User: The target is a DUF3168 domain-containing protein from Lactobacillaceae, possibly just one domain of it.

Target sequence: MTLSEWYEDAQAQLTADGLNPVFVQPDVKSTLPLVFVNVHVDSDMSSKTGTLSSVGQQVDIYDSIDTPPAEWEDFVRKVKWSLSKVTRWQSLTASNSIDTSMGDSTPLRRCMLIITLEGDY

Starting minibinder, 69 residues: SERERNRALAEELQAEIDEFEATKKNMSKDERDRIFNDIFDRALTALDPDPAFKKEFNLIRDRLIELHN

In silico complex, binder last:
């Protein structure tokens, strides 16, 4: 699976699951909750045979601070599950925080996912 | 030990998937999704971070994907 195919499949899967994926930096007008498919970082495994590489794909989940914690956790879980249907990954890490950097300092719930993809990317 | 706990968890999750497969016809979509999400989240939290359990995590994930369809 190429990285381009991953982005296409991720958009299709997240959309089909009703999770509101976006691929450009969101702003204060963006509909919440949303899933921002963010930047990736390539890792060259030149010490190994073949053309294998490792990609660290960042995915940011945002929602209103007013969303009840149980609903927030359910949304985050649904995003992780939806992404697991796109392809196998080497690992996924999740970091929860409150984000005040978007617009007028209004606090948002944020979960930053780092998905380590391995293969012919 | 943590490794023994994770092996027991992997076996428990496989057994929960087996039981779910046998009973899923009688469940709503919301009930099926809750069970899938719970099993997946437990596997992701405990098994995915440990390289020794990568195969077990991938088997659980693949079974859940197949049953979700």
């Amino acid at each position: 699976m190429t990285l381009s195919e991953w982005y296409e499949d991720a958009q299709a899967q997240l959309t089909a699951d009703g999770l509101n994926p976006v691929f450009v930096q969101p702003d204060v007008k963006s509909t919440l909750p949303l899933v921002f498919v963010n930047v990736h970082v390539d890792s060259d495994m030149s010490s190994k045979t073949g053309t294998l590489s490792s990609v660290g794909q960042q995915v940011d989940i945002y929602d209103s601070i007013d969303t009840p914690p149980a609903e927030w956790e359910d949304f985050v879980r649904k995003v992780k599950w939806s992404l697991s249907k796109v392809t196998r990954w080497q690992s996924l890490t999740a970091s929860n925080s409150i984000d005040t950097s978007m617009g007028d300092s209004t606090p948002l719930r944020r979960c930053m996912l780092i998905i380590t993809l391995e293969g012919d990317y | 030990s943590e490794r023994e706990r994770n092996r027991a968890l992997a076996e428990e999750l496989q057994a929960e998937i087996d039981e779910f497969e046998a009973t899923k016809k009688n469940m709503s979509k919301d009930e099926r999704d809750r069970i899938f999400n719970d099993i997946f989240d437990r596997a992701l939290t405990a098994l995915d971070p440990d390289p020794a359990f990568k195969k077990e995590f991938n088997l659980i994930r693949d079974r859940l994907i197949e049953l979700h369809n």

What is the site like?

Advisor: It spans a helical stretch of the target from Arg77 to Val86, a loop carrying Arg88 and Trp89, and a strand from Gln90 to Leu92, with Glu118 nearby. All the structures and changes in binding described here are computed, not measured.

User: Does swapping the binder's asparagine 37 to isoleucine, together with histidine 68 to glutamate, push predicted affinity up or down?

Advisor: Up, by a large margin, and this mutant becomes the current lead. The starting design has no reliably modelled position on the target. Now Ile37, in the binder's second helix, rests against target Arg77, Lys78 and Trp81. Glu68, in the third helix, touches and hydrogen-bonds to that tryptophan and forms a salt bridge with target Lys85. Both seem suited to an aromatic ring surrounded by long, basic side chains, but this comparison cannot divide the credit.

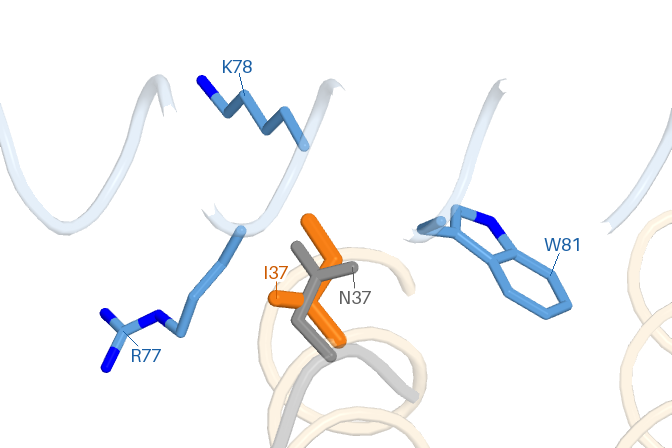
Asparagine 37 to isoleucine beside target Arg77, Lys78 and Trp81, with the old side chain gray, the new one orange and target residues blue. Dashes in these pictures mark polar contacts in a single prediction; a bond that most other predictions lack is treated as absent in the text.

User: Is arginine 61 to lysine predicted to be deleterious to binding?

Advisor: Yes, deleterious. From the binder's third helix, Arg61 hydrogen-bonds to the backbone of target Ser84 and lies against both Ser84 and Arg88. Lysine keeps the Ser84 interactions but loses Arg88. Arginine's broad, flat end may make a contact worth having despite the neighbouring positive charge.

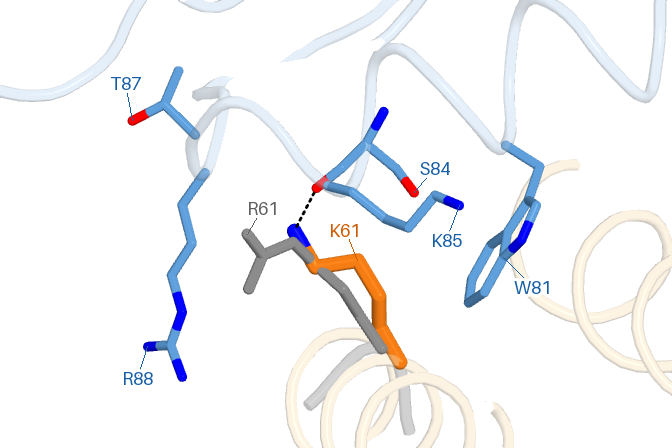
Arginine 61 to lysine, with target Ser84, Arg88 and their neighbours.

User: Does glutamate 68 to lysine leave modelled binding unchanged?

Advisor: No, it goes down sharply. The hydrogen bond and packing with target Trp81 disappear, and the salt bridge to target Lys85 gives way to two positive charges close together. Binder Phe57 also loses touch with target Trp89. Turning attraction into repulsion probably explains part of the drop.

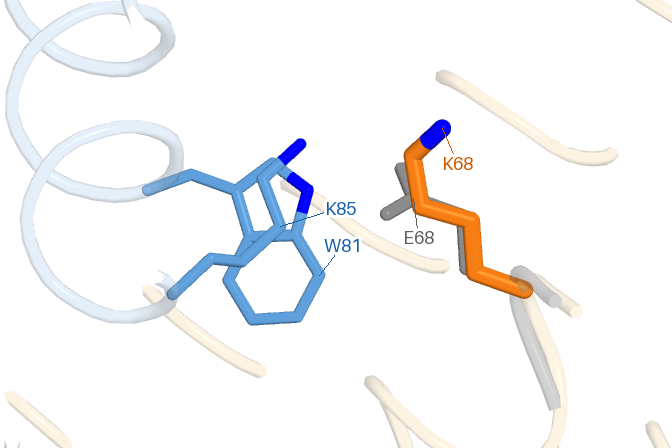
Glutamate 68 to lysine, with target Trp81 and Lys85.

User: Good or bad for predicted binding: arginine 61 to glutamine?

Advisor: Very bad. Glutamine keeps the hydrogen bond to the target's Ser84 backbone but packs against neither Ser84 nor Arg88. Elsewhere, binder Phe57 leaves target Trp89, while binder Lys54 gains a bond to that residue's backbone and binder Glu68 settles against target Lys85. Since arginine, lysine and glutamine all make the Ser84 bond, packing seems to be what separates them.

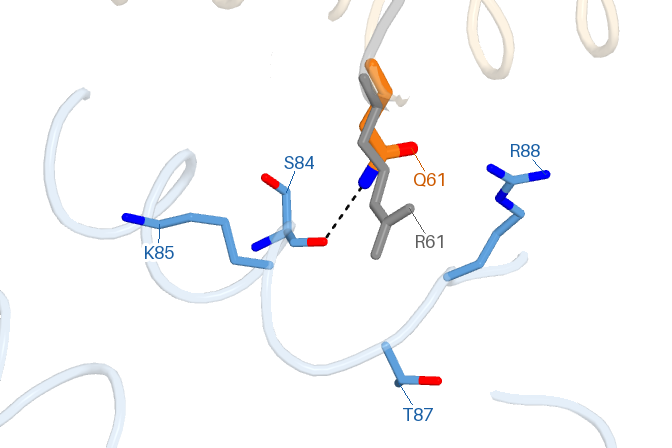
Arginine 61 to glutamine, with target Ser84, Lys85, Thr87 and Arg88.

User: True or false: with isoleucine 37 to glutamate, the binder is expected to bind less well than the current lead.

Advisor: True, predicted binding is weaker. Isoleucine's contacts with target Arg77, Lys78 and Trp81 vanish, and glutamate sits near the like charge of target Asp74. Although this patch is rich in basic residues, their hydrocarbon stems and the tryptophan ring apparently suit a nonpolar partner.

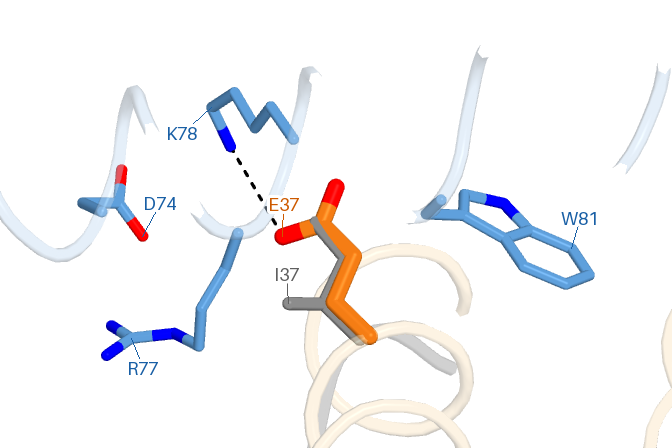
Isoleucine 37 to glutamate, with target Asp74, Arg77, Lys78 and Trp81.

User: Which way does glutamate 68 to tryptophan move computed affinity, up or down?

Advisor: Far down. The new ring still touches target Trp81, but the hydrogen bond and the salt bridge to target Lys85 are gone, as is binder Phe57's contact with target Trp89. Together with the lysine mutant, this suggests that glutamate's polar interactions matter more here than bulk.

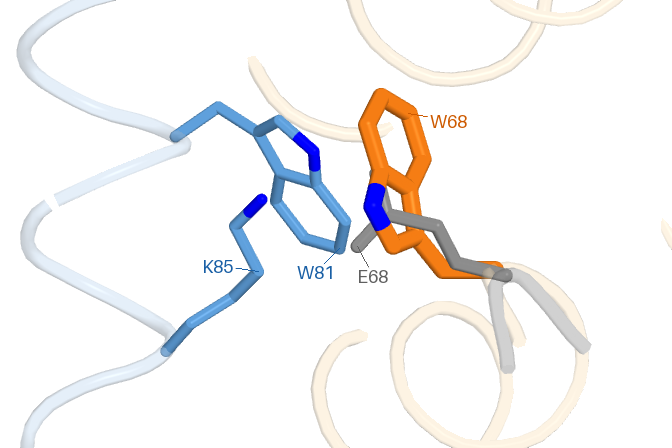
Glutamate 68 to tryptophan, with target Trp81 and Lys85.

User: Does isoleucine 65 to leucine harm predicted binding?

Advisor: Yes, it does. Either side chain reaches from the binder's third helix to target Trp81 and Lys85, but the surroundings shift. Binder Ile37, Phe40 and Arg61 lose contact with target Lys78, Trp89 and Arg88, respectively, while binder Phe36 meets target Trp81 and binder Glu68 packs against target Lys85. Moving the side chain's branch point may seat the whole binder less comfortably.

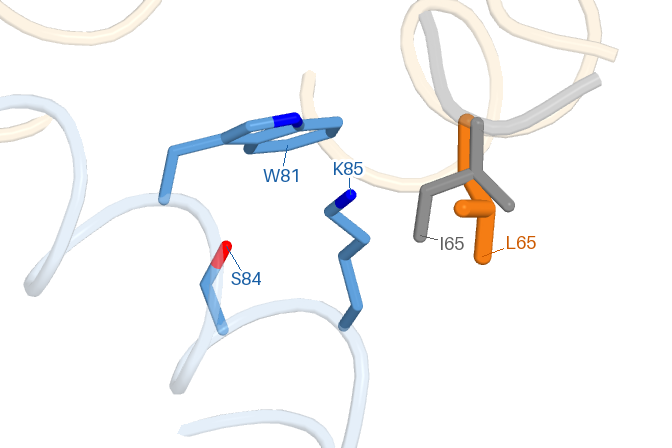
Isoleucine 65 to leucine, with target Trp81, Ser84 and Lys85.

User: Is binding expected to stay the same with asparagine 58 to tyrosine?

Advisor: No, it is predicted to fall steeply. Tyrosine preserves this third-helix position's contact with target Arg88 and adds a hydrogen bond to the target's Trp89 backbone, and binder Phe36 reaches target Trp81. However, binder Leu44 comes away from target Leu92, and binder Asp48 loses its hydrogen bonds to target Trp89 and Leu92. Accommodating the large ring may disturb the neighbouring fit.

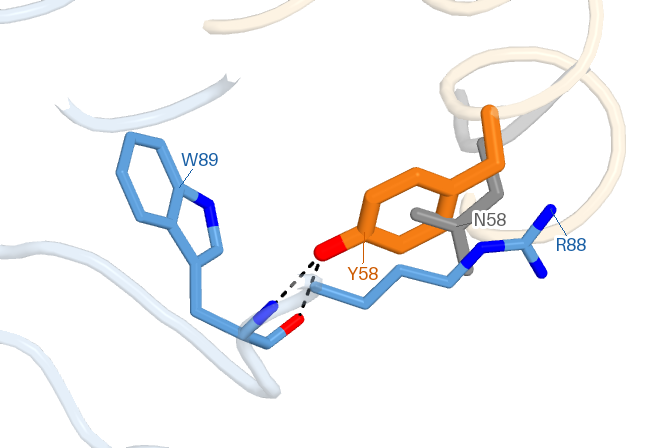
Asparagine 58 to tyrosine, with target Arg88 and Trp89.

User: Is lysine 54 to methionine good or bad for modelled binding?

Advisor: Bad, by a wide margin. Lys54, in the binder's third helix, hydrogen-bonds to the backbone of target Gln90. Methionine cannot donate that bond and instead lies along target Trp89, Gln90 and Ser91, while binder Asp48 again loses its hydrogen bonds. The added packing seems a poor substitute for lysine's link to the backbone.

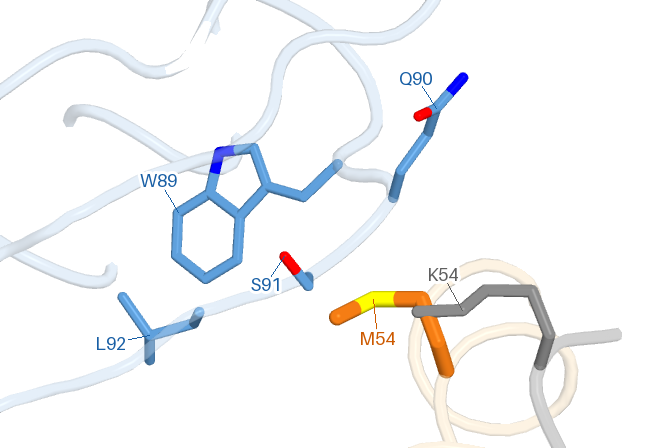
Lysine 54 to methionine, with target Trp89, Gln90, Ser91 and Leu92.

User: True or false: aspartate 41 to phenylalanine plus aspartate 62 to asparagine leaves predicted binding below that of the current lead.

Advisor: True, far below. In the current lead, second-helix Asp41 touches target Arg77, and third-helix Asp62 forms a salt bridge with target Arg88. The mutant cannot be placed on the target with confidence, so its contacts are unknown. Removing negative charges facing a basic surface is a plausible cause, but neither swap can be blamed individually.

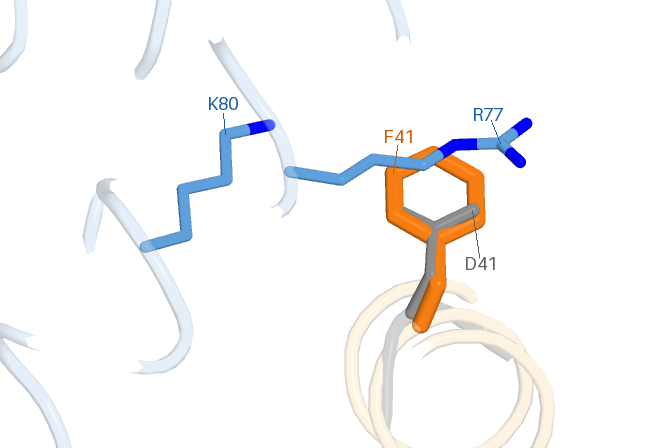
Aspartate 41 to phenylalanine, with target Arg77 and Lys80.

User: Would you expect aspartate 48 to leucine to raise or lower affinity?

Advisor: The prediction is that it raises it, so Leu48 joins Ile37 and Glu68 in the current lead. Aspartate, in the binder's second helix, hydrogen-bonds to target Trp89 and the Leu92 backbone. Leucine instead nestles against target Trp89 and Ser91, while binder Phe40 and Phe57 lose contact with that tryptophan. Burying a charge means stripping away water, so a nonpolar side chain may be the better bargain even without hydrogen bonds.

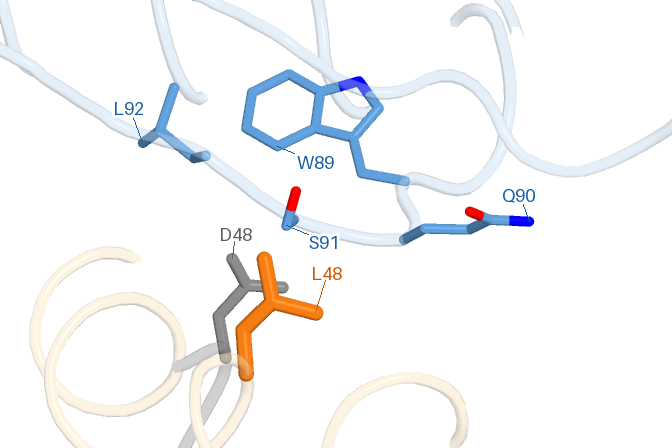
Aspartate 48 to leucine, with target Trp89, Gln90, Ser91 and Leu92.

User: With Leu48 in place, is isoleucine 37 to glutamate deleterious to computed binding?

Advisor: Yes, here too. This time glutamate keeps contact with target Lys78 and Trp81 and forms a salt bridge to that lysine, though it loses target Arg77. Binder Asp41 gains a salt bridge to target Lys80, and binder Leu48 trades target Trp89 for Gln90. Glutamate fares worse with or without new salt bridges, which points to a preference for isoleucine's nonpolar surface.

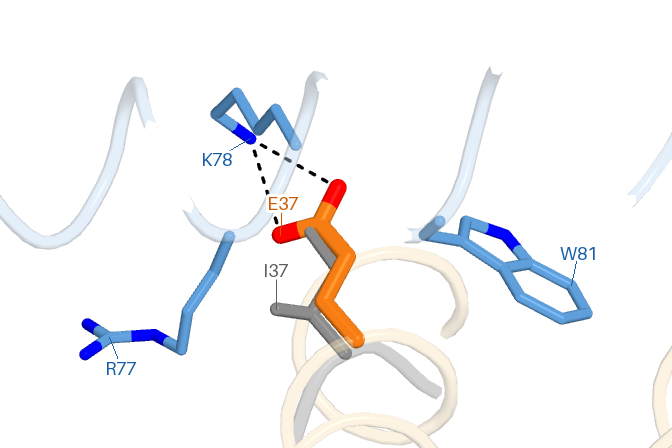
Isoleucine 37 to glutamate, with target Arg77, Lys78 and Trp81.

User: Does glutamate 56 to aspartate leave predicted binding unchanged?

Advisor: Yes, essentially unchanged, and the current lead keeps glutamate. Neither residue at this third-helix position makes lasting contact with the target, so shortening the side chain while keeping its charge probably disturbs little.

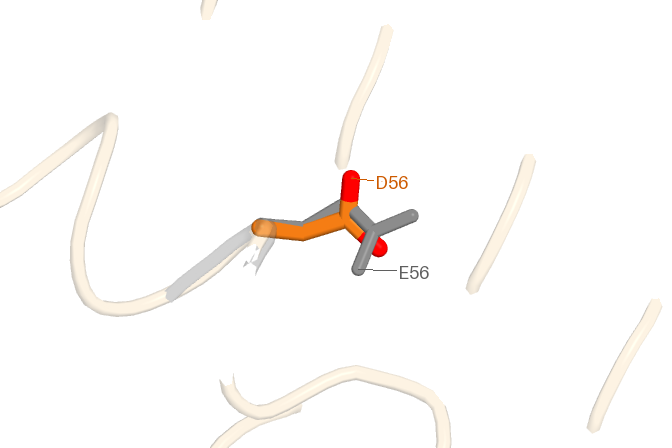
Glutamate 56 to aspartate, with no target residue near enough to draw.

User: Good or bad for expected binding: leucine 48 to tryptophan?

Advisor: Very bad. Tryptophan retains the contacts with target Trp89 and Ser91 and adds Gln90. Binder Phe40 and Arg61 also gain packing against target Trp89 and Ser84, respectively, but binder Glu68 loses its hydrogen bond to target Trp81. The bulky ring may shift the binder enough to strain that distant bond, though the contacts do not fully explain so large a drop.

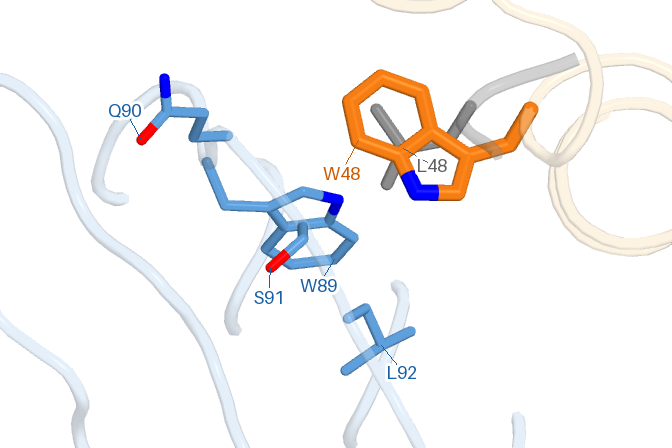
Leucine 48 to tryptophan, with target Trp89, Gln90, Ser91 and Leu92.

User: True or false: with phenylalanine 36 to isoleucine, modelled binding falls short of the current lead's.

Advisor: False; it is predicted to bind better, and this mutant becomes the current lead. Phe36, in the binder's second helix, has no consistent contact with the target. Isoleucine reaches target Trp81, and binder Glu68 regains packing against the same ring. The smaller, branched side chain may let the helices close more snugly around it.

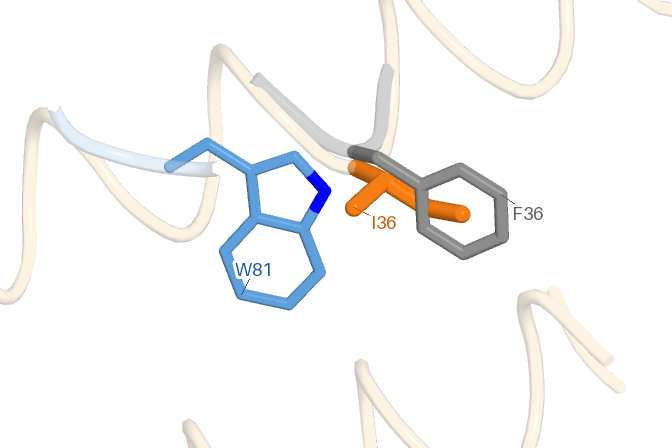
Phenylalanine 36 to isoleucine, with target Trp81.

User: What is your view of asparagine 58 to aspartate: does predicted affinity go up or down?

Advisor: Neither, it seems, so asparagine stays. Both side chains lie against target Arg88. Aspartate brings a negative charge near target Glu118, while binder Lys54 gains a hydrogen bond to the target's Trp89 backbone. These effects may cancel. Set beside the tyrosine mutant, this suggests that size matters more here than charge.

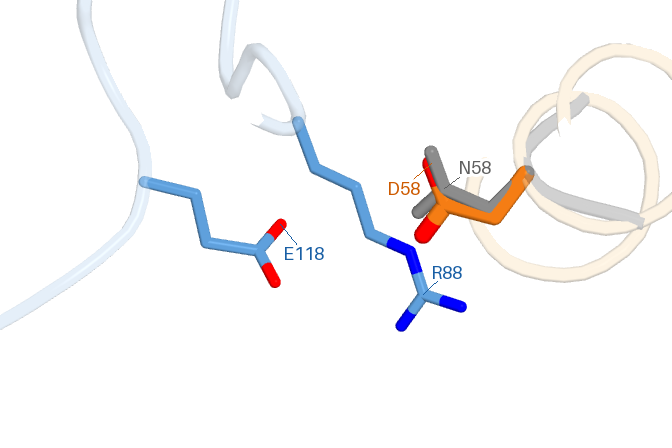
Asparagine 58 to aspartate, with target Arg88 and Glu118.

User: Which design comes out best overall?

Advisor: The one carrying Ile36, Ile37, Leu48 and Glu68, which is predicted to bind far better than the start and has a confidently modelled interface.

Its sequence: SERERNRALAEELQAEIDEFEATKKNMSKDERDRIIIDIFDRALTALLPDPAFKKEFNLIRDRLIELEN

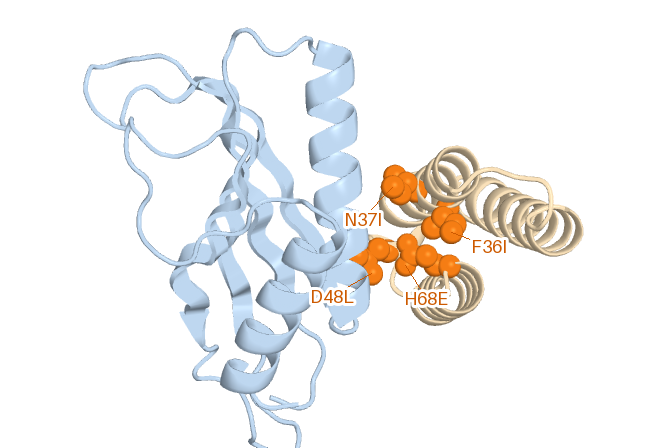
The whole final complex, with the target pale blue, the binder pale orange and side chains that differ from the start as orange spheres.

User: What does this target want from a binder?

Advisor: The predictions favor nonpolar side chains around the target's Trp81 and Trp89. Binder Ile36, Ile37, Phe40, Leu64 and Ile65 surround the first, and binder Leu44 and Leu48 meet the second, although the roles of positions 40, 44 and 64 rest on contacts alone. Shape counts: isoleucine is preferred to phenylalanine at 36 and to leucine at 65, and leucine to aspartate or tryptophan at 48.

Around that core, they favor binder Glu68 pairing with target Trp81 and Lys85, binder Arg61 spanning the target's Ser84 backbone and Arg88, lysine at 54 and a small polar residue at 58. Binder Asp41 and Asp62, facing target Arg77 and Arg88, look worth keeping, though they are only tested together.

They disfavor glutamate at binder position 37, tryptophan at 48, methionine at 54, tyrosine at 58, lysine or glutamine at 61, and lysine or tryptophan at 68. Several of these add local contacts while others disappear elsewhere, so a swap is best judged across the whole interface.